Mutating a nanobody against bacterial thioredoxin

The target is a bacterial thioredoxin: MATQTLTQQNFKQTIEDHDIVLVDFWASWCGPCRSFAPTFESSSDKHTDVVHGKVDTEAEAELAAGAGIRSIPTIMAFREGVLVFNQAGALPPAALEDLIGQVRALDMDEVRKQIAQAPSGS

The starting nanobody, numbered sequentially along its chain: EVQLVESGGGLVQPGGSLRLSCAASGFTVSESNLYWVRQAPGKGLEWVSEILGGFGVTKYADSVEGRFTISRDNAKNTLYLQMNSLRPEDTAVYYCAKEEEIVILQGTYRLSRGQGTLVTVSS

Folding the sequences together gives this model.
């Protein structure tokens, strides 16, 4: 009930404006996507402080292509604008809860420090 | 092979502006996660700004928010950092970086960085 549709027009702003954003890339012809949708909807009702966005990859082909989507469903998570999770495949309810818990627990100052100090090259 | 070449640094008075460029080869800037990091004299590397892949999501360190703008020109395969209202504390070697492998929840952080370009803000 609290999920929202993401499009080429609002995707960037949504990621920038919210602390935690989950994204479900889906299509109506995709059986596993339909099976996952209730889990994602339930999560959105429980975690009202987390944006649960849905991208219809048929309607938003350019957005999906730019995101590198090669299979659906694909679940992404962003924390403070940083991509922190990107995995093809649906998540069981317990795994989605665990993902949200891990995203909430991230120390973003440390994450960005690690990014700056990352080894170069290999 | 990935290469990143920074340019545009120099000496500028406080309040001035510079635009840094990062010419990229071996990958497509429009599809990559790209960063500006800097190292002030005697300090460690500091994250400055990022632009995320095809989405174009941008973020800035608090110290530069509102003064710096990250952008890219996909036709030239080049990343930019527009630096306005420069302060002496912005003095640093600035590096552009491309994400090679980052899996945040597994603690993996690998980037390719260029050679850097020096920005000196002094009266």
């Amino acid at each position: 009930m609290a999920t929202q549709t993401l499009t080429q027009q609002n995707f960037k702003q949504t990621i920038e404006d919210h602390d935690i954003v989950l994204v479900d890339f889906w299509a109506s012809w995709c059986g596993p996507c339909r099976s996952f949708a209730p889990t994602f909807e339930s999560s959105s009702d429980k975690h009202t402080d987390v944006v649960h966005g849905k991208v219809d990859t048929e309607a938003e082909a350019e957005l999906a292509a730019g995101a590198g989507i090669r299979s659906i469903p694909t679940i992404m998570a962003f924390r403070e604008g940083v991509l922190v999770f990107n995995q093809a495949g649906a998540l069981p309810p317990a795994a989605l809860e665990d993902l949200i818990g891990q995203v909430r627990a991230l120390d973003m100052d440390e994450v960005r420090k690690q990014i700056a100090q990352a080894p170069s090259g290999s | 092979e990935v290469q990143l070449v920074e340019s545009g640094g120099g000496l500028v008075q406080p309040g001035g502006s510079l635009r840094l460029s990062c010419a990229a080869s071996g990958f497509t800037v429009s599809e990559s996660n790209l960063y500006w990091v800097r190292q002030a004299p005697g300090k460690g590397l500091e994250w400055v700004s990022e632009i995320l892949g095809g989405f174009g999501v941008t973020k800035y360190a608090d110290s530069v928010e509102g003064r710096f703008t990250i952008s890219r020109d996909n036709a030239k395969n080049t990343l930019y950092l527009q630096m306005n209202s420069l302060r002496p504390e912005d003095t640093a070697v600035y590096y552009c970086a491309k994400e090679e492998e980052i899996v945040i929840l597994q603690g993996t952080y690998r980037l390719s960085r260029g050679q850097g370009t020096l920005v000196t803000v002094s009266s």

Every statement about binding here is a prediction from computed structures, and nothing has been measured.

G56Y+Y109F+L111F ranks far worse than the starting design, which serves as the initial reference. In that design, CDR2 residue G56 makes a backbone hydrogen bond to target K12, while Y109 and L111 in CDR3 cover the target's C-terminal helix around I115. The variant cannot be placed reliably, so the cause is unclear.

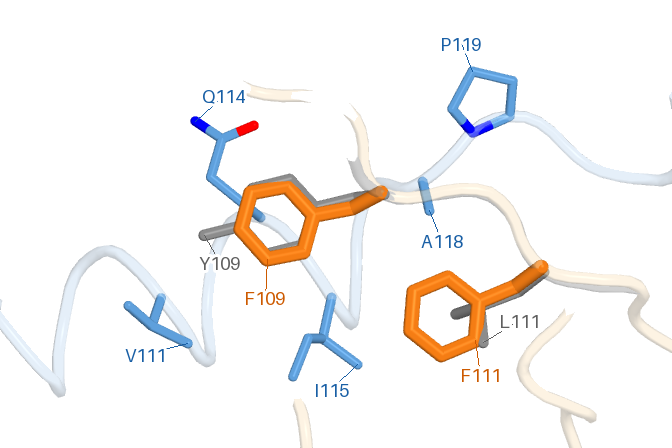
Y109F and L111F are overlaid on the reference pose near target Q114, I115 and A118, with old side chains gray, new ones orange and target residues blue. The close-ups each come from a single predicted structure, whose polar contacts are dashed; the description keeps to bonds found in a majority of the models.

L52F+V57W+Y109M also ranks far lower. The original L52 touches target F78, and V57 lies against target K12 and I15. Larger rings may crowd this CDR2 surface, but without a dependable model no single mutation can be blamed.

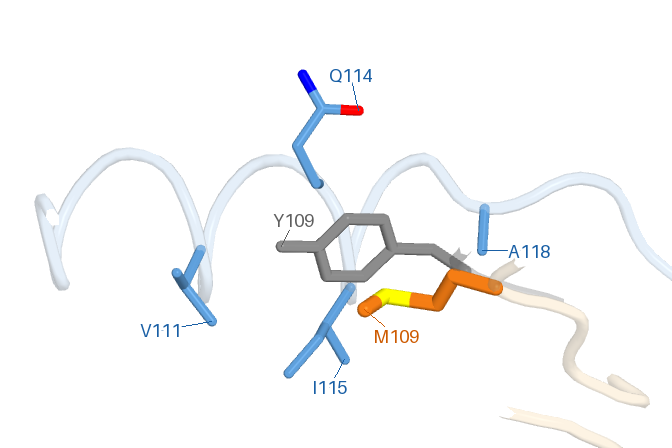
Y109M is overlaid on the reference pose beside target V111, Q114 and I115.

With Y109L alone, predicted affinity decreases. Leucine still meets target Q114 and I115 but trades V111 for A118, and distant CDR2 hydrogen bonds to target K12 and E80 disappear. Tyrosine's broad ring may seat the binder better on this helix.

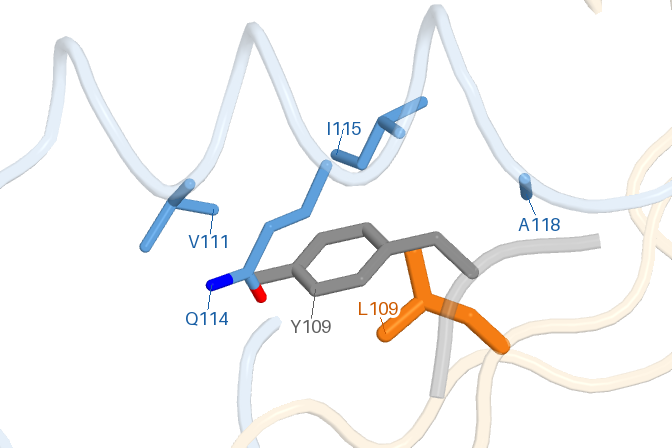
Y109L is shown with target V111, Q114, I115 and A118.

F55Y is predicted to be harmless, ranking about level with the reference, and is not carried forward. This CDR2 ring occupies a hydrophobic patch on the target. Tyrosine keeps F11, A67 and F78 there while losing F25, L63 and M76, which suggests that the lost contacts are dispensable.

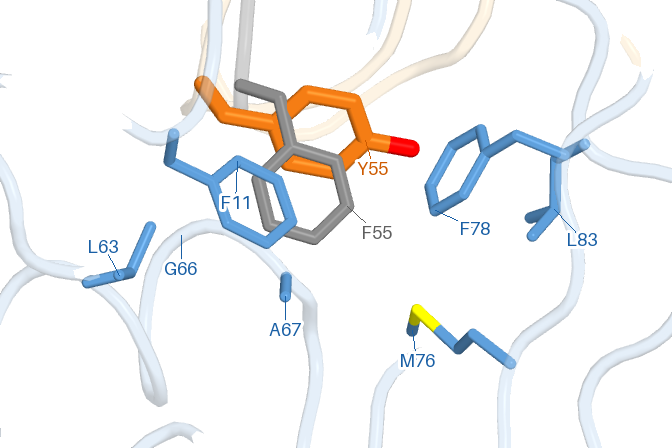
F55Y is shown among target F11, L63, A67, M76 and F78.

I104L, in CDR3, ranks worse. Isoleucine nestles against target V84, L106 and V111, whereas leucine only grazes V84 and V111. The two side chains are equal in size and similarly nonpolar, so shape is the likely difference.

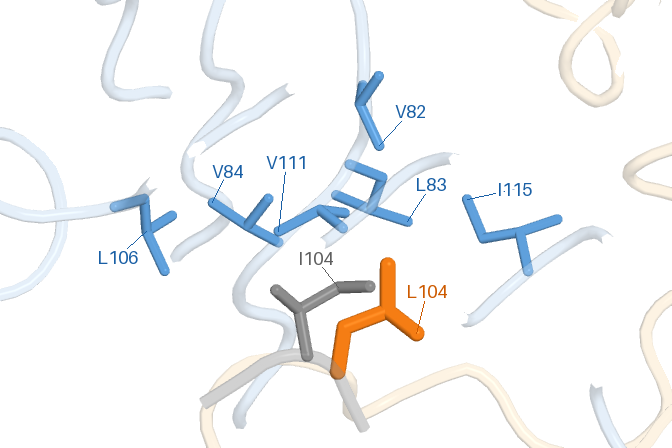
I104L is shown beside target V84, L106 and V111.

For E50W+V57Y+L111S, predicted affinity is lower. W50 gains packing against target V82 and L83, and Y57 extends to target E16 and G81. However, S111 keeps its backbone hydrogen bonds while giving up leucine's contact with target I115 and A118, and binder T58 loses its bonds to target E16. These losses may outweigh the added aromatic surface.

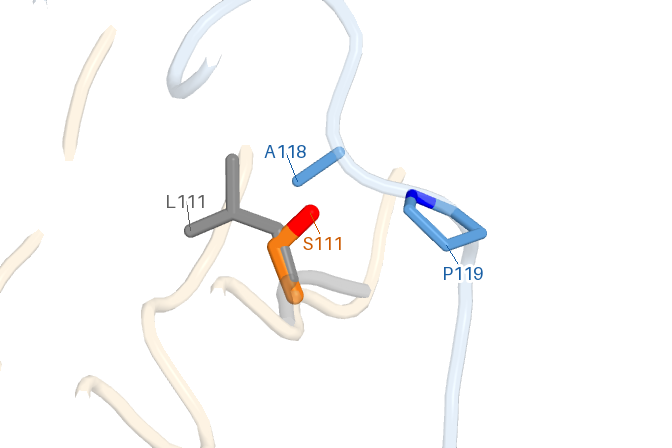
L111S is shown near target A118 and P119, with the old binder overlaid on the new pose.

L52A+F55L+T58N, all in CDR2, ranks lower. A52 no longer reaches target F78, L55 covers less of the hydrophobic patch, and N58 lacks threonine's hydrogen bonds to target E16. Leucine retains the same partners that the tolerated tyrosine does, so the smaller footprint at 55 is probably not the whole explanation.

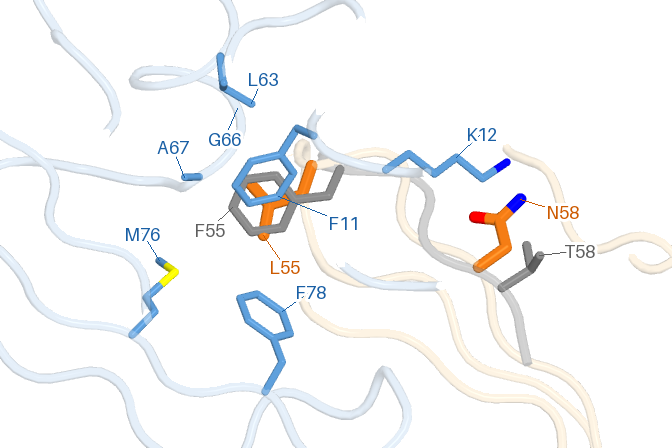
F55L and T58N are shown with target F11, K12, A67 and F78.

With E50F+T58I+I104V, predicted affinity increases greatly, and this variant becomes the reference. In CDR2, a glutamate that only brushes the target gives way to a ring resting on target G81 and V82, plausibly a better match for that nonpolar surface. I58 keeps the backbone hydrogen bond to target E16 without the side-chain one, and V104 keeps isoleucine's partners. Binder K59 also moves its hydrogen bond from the backbone of target E80 to that of E16. The gain cannot be assigned to any one mutation.

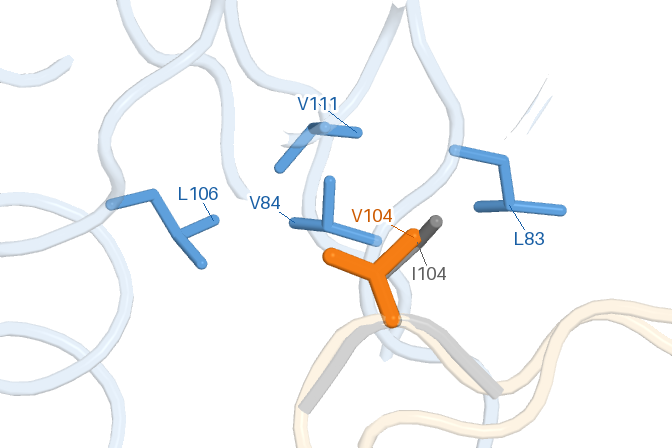
I104V is shown with target L83, V84, L106 and V111.

F55Y+E99D ranks better and is adopted as the reference. Y55 again contacts target F11, A67 and F78, and neighboring G54 now forms a backbone hydrogen bond with target G66. CDR3 position 99 has no lasting target contact before or after, but adjacent E100 gains a bond to the backbone of target G121. Since F55Y alone is neutral in the starting design, the benefit may come from D99, the changed background or their combination.

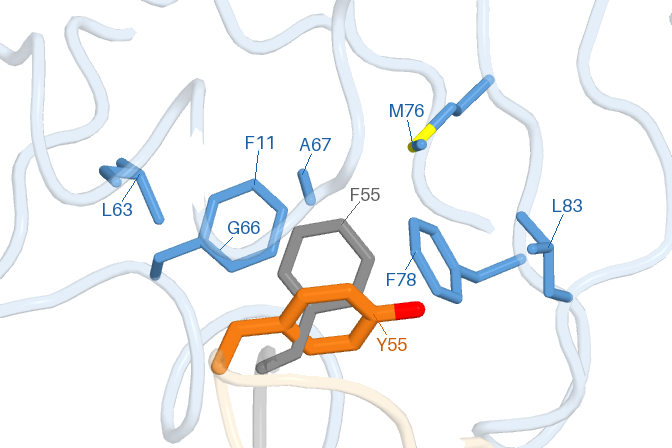
F55Y is shown beside target F11, G66, A67 and F78.

G54T+Y109S is predicted to be very harmful. Threonine may disfavor the backbone shape that lets G54 bond to target G66, and serine removes the ring lying along target Q114, I115 and A118. The variant yields no trustworthy complex in which to check either idea.

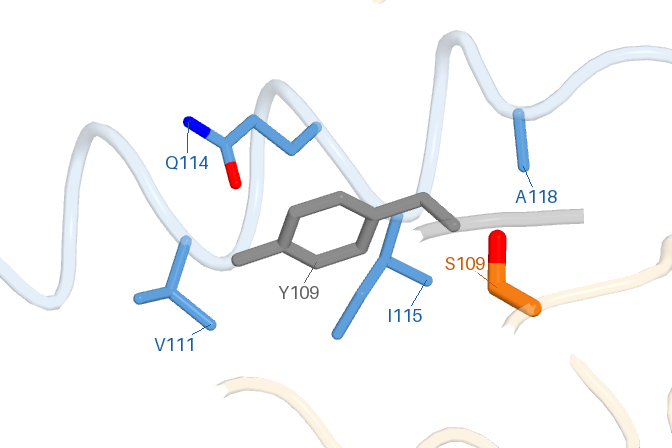
Y109S is shown near target Q114, I115 and A118.

Predicted affinity decreases with V104W. Tryptophan leaves the site formed by target V84, L106 and V111 and contacts target N86 instead, probably because it is too large. Taken with the leucine result, this suggests a site suited to compact, beta-branched side chains.

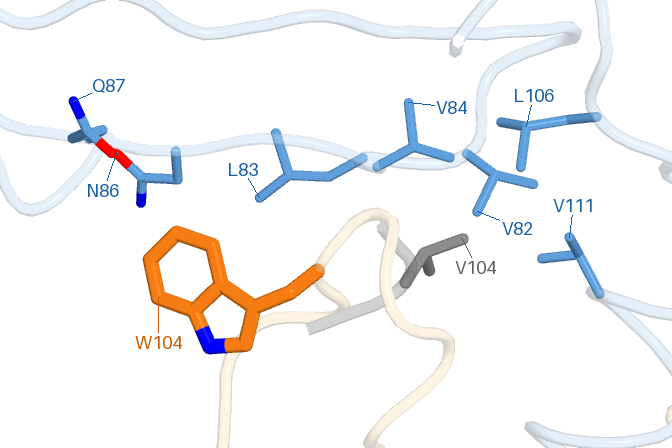
V104W is shown with target V84, N86, L106 and V111.

I58Y+E100L+L105E ranks far worse. In the reference, I58 and E100 hydrogen-bond to target E16 and G121, respectively, and L105 lies against target F85, Q102 and L106. A charge in that largely nonpolar site could be costly, but the variant's placement is too uncertain to separate the effects.

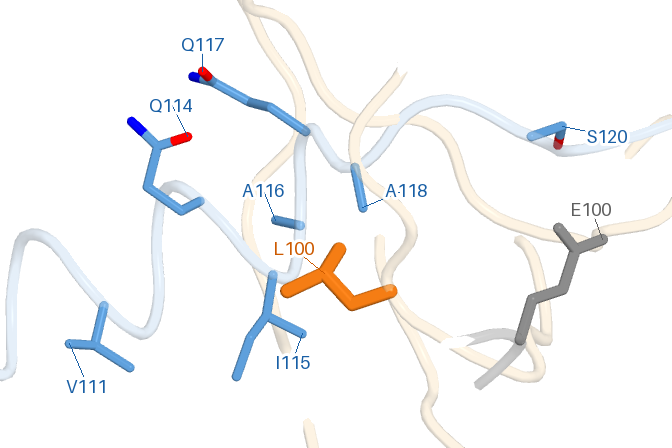
E100L is overlaid on the reference pose near target I115, A118 and S120.

With V57E alone, predicted affinity is much lower. Valine's packing against target I15 and G81 is replaced by a backbone hydrogen bond to target E16. The binder shifts, pulling F50 off target G81 and V82 and breaking the bond from G54 to target G66. A carboxylate probably suits neither the nonpolar I15 nor the acidic E16.

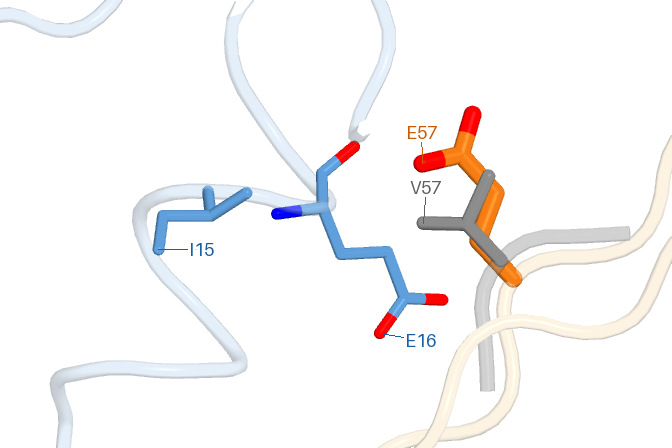
V57E is shown beside target I15 and E16, with the old binder overlaid on the new pose.

I102L is predicted to be helpful and joins the reference. In CDR3, isoleucine only skims target I115, while leucine settles against it, and binder L111 gains a backbone hydrogen bond with target S120. Branching farther from the backbone appears to fit here, although the same swap ranks worse at 104.

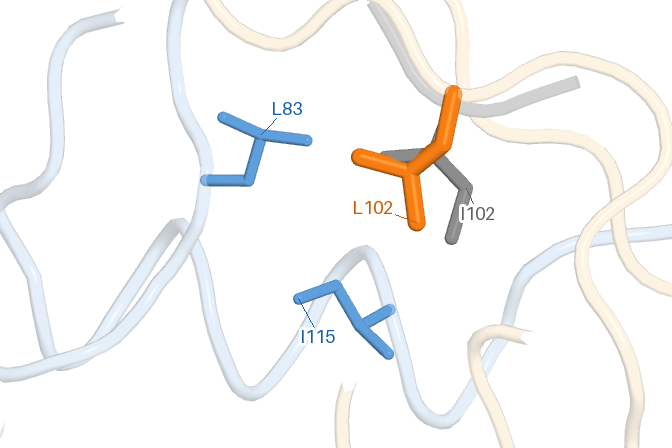
I102L is shown with target L83 and I115.

G54E+Y55A ranks far lower. E54 loses the backbone bond to target G66 and finds no stable partner. A55 touches target F11 and K12 but no longer reaches A67 or F78. Losing the flexible glycine, the ring or both probably loosens this end of CDR2.

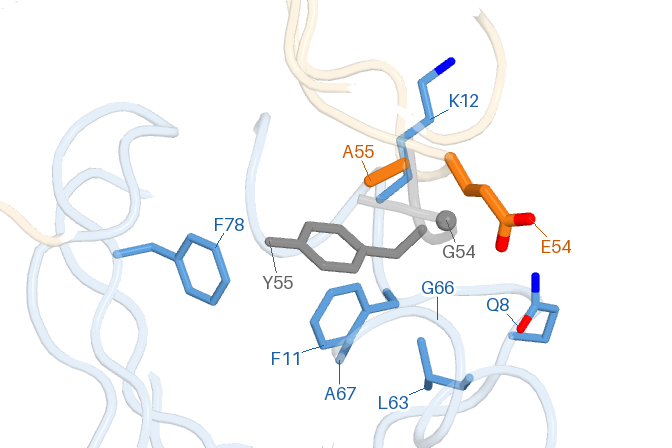
G54E and Y55A are shown with target F11, K12, G66, A67 and F78.

The best design overall carries E50F+F55Y+T58I+E99D+I102L+I104V. It ranks far better than the start, and its interface is modeled with confidence.

Its sequence: EVQLVESGGGLVQPGGSLRLSCAASGFTVSESNLYWVRQAPGKGLEWVSFILGGYGVIKYADSVEGRFTISRDNAKNTLYLQMNSLRPEDTAVYYCAKDEELVVLQGTYRLSRGQGTLVTVSS

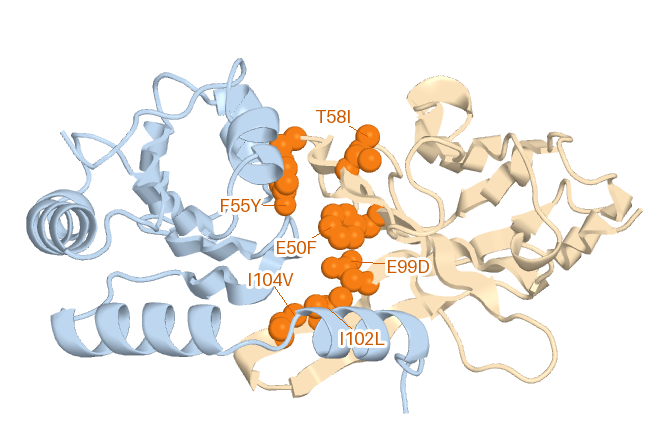
The whole final complex shows the target in pale blue and the binder in pale orange, with side chains that differ from the start as orange spheres.

The predictions favor a binder that covers several nonpolar patches and secures them with backbone hydrogen bonds. In CDR2, that means phenylalanine at 50 against target G81 and V82, glycine at 54 beside target G66, an aromatic ring at 55 against target F11, A67 and F78, and valine at 57 against target I15. Position 58 holds target E16 through its backbone and does not appear to need a polar side chain. The preferences at 50, 54 and 58 rest on combined mutations and are less certain.

In CDR3, the models favor leucine at 102 and tyrosine at 109 around target I115, and valine or isoleucine at 104 against target V84, L106 and V111. Binder L105, against target F85, and L111, along the target's C-terminal end, also look worth keeping, though neither is varied alone. The changes to avoid, by these predictions, are an acidic residue at 57, leucine or tryptophan at 104 and leucine at 109, and more tentatively any replacement of G54 or loss of the ring at 55.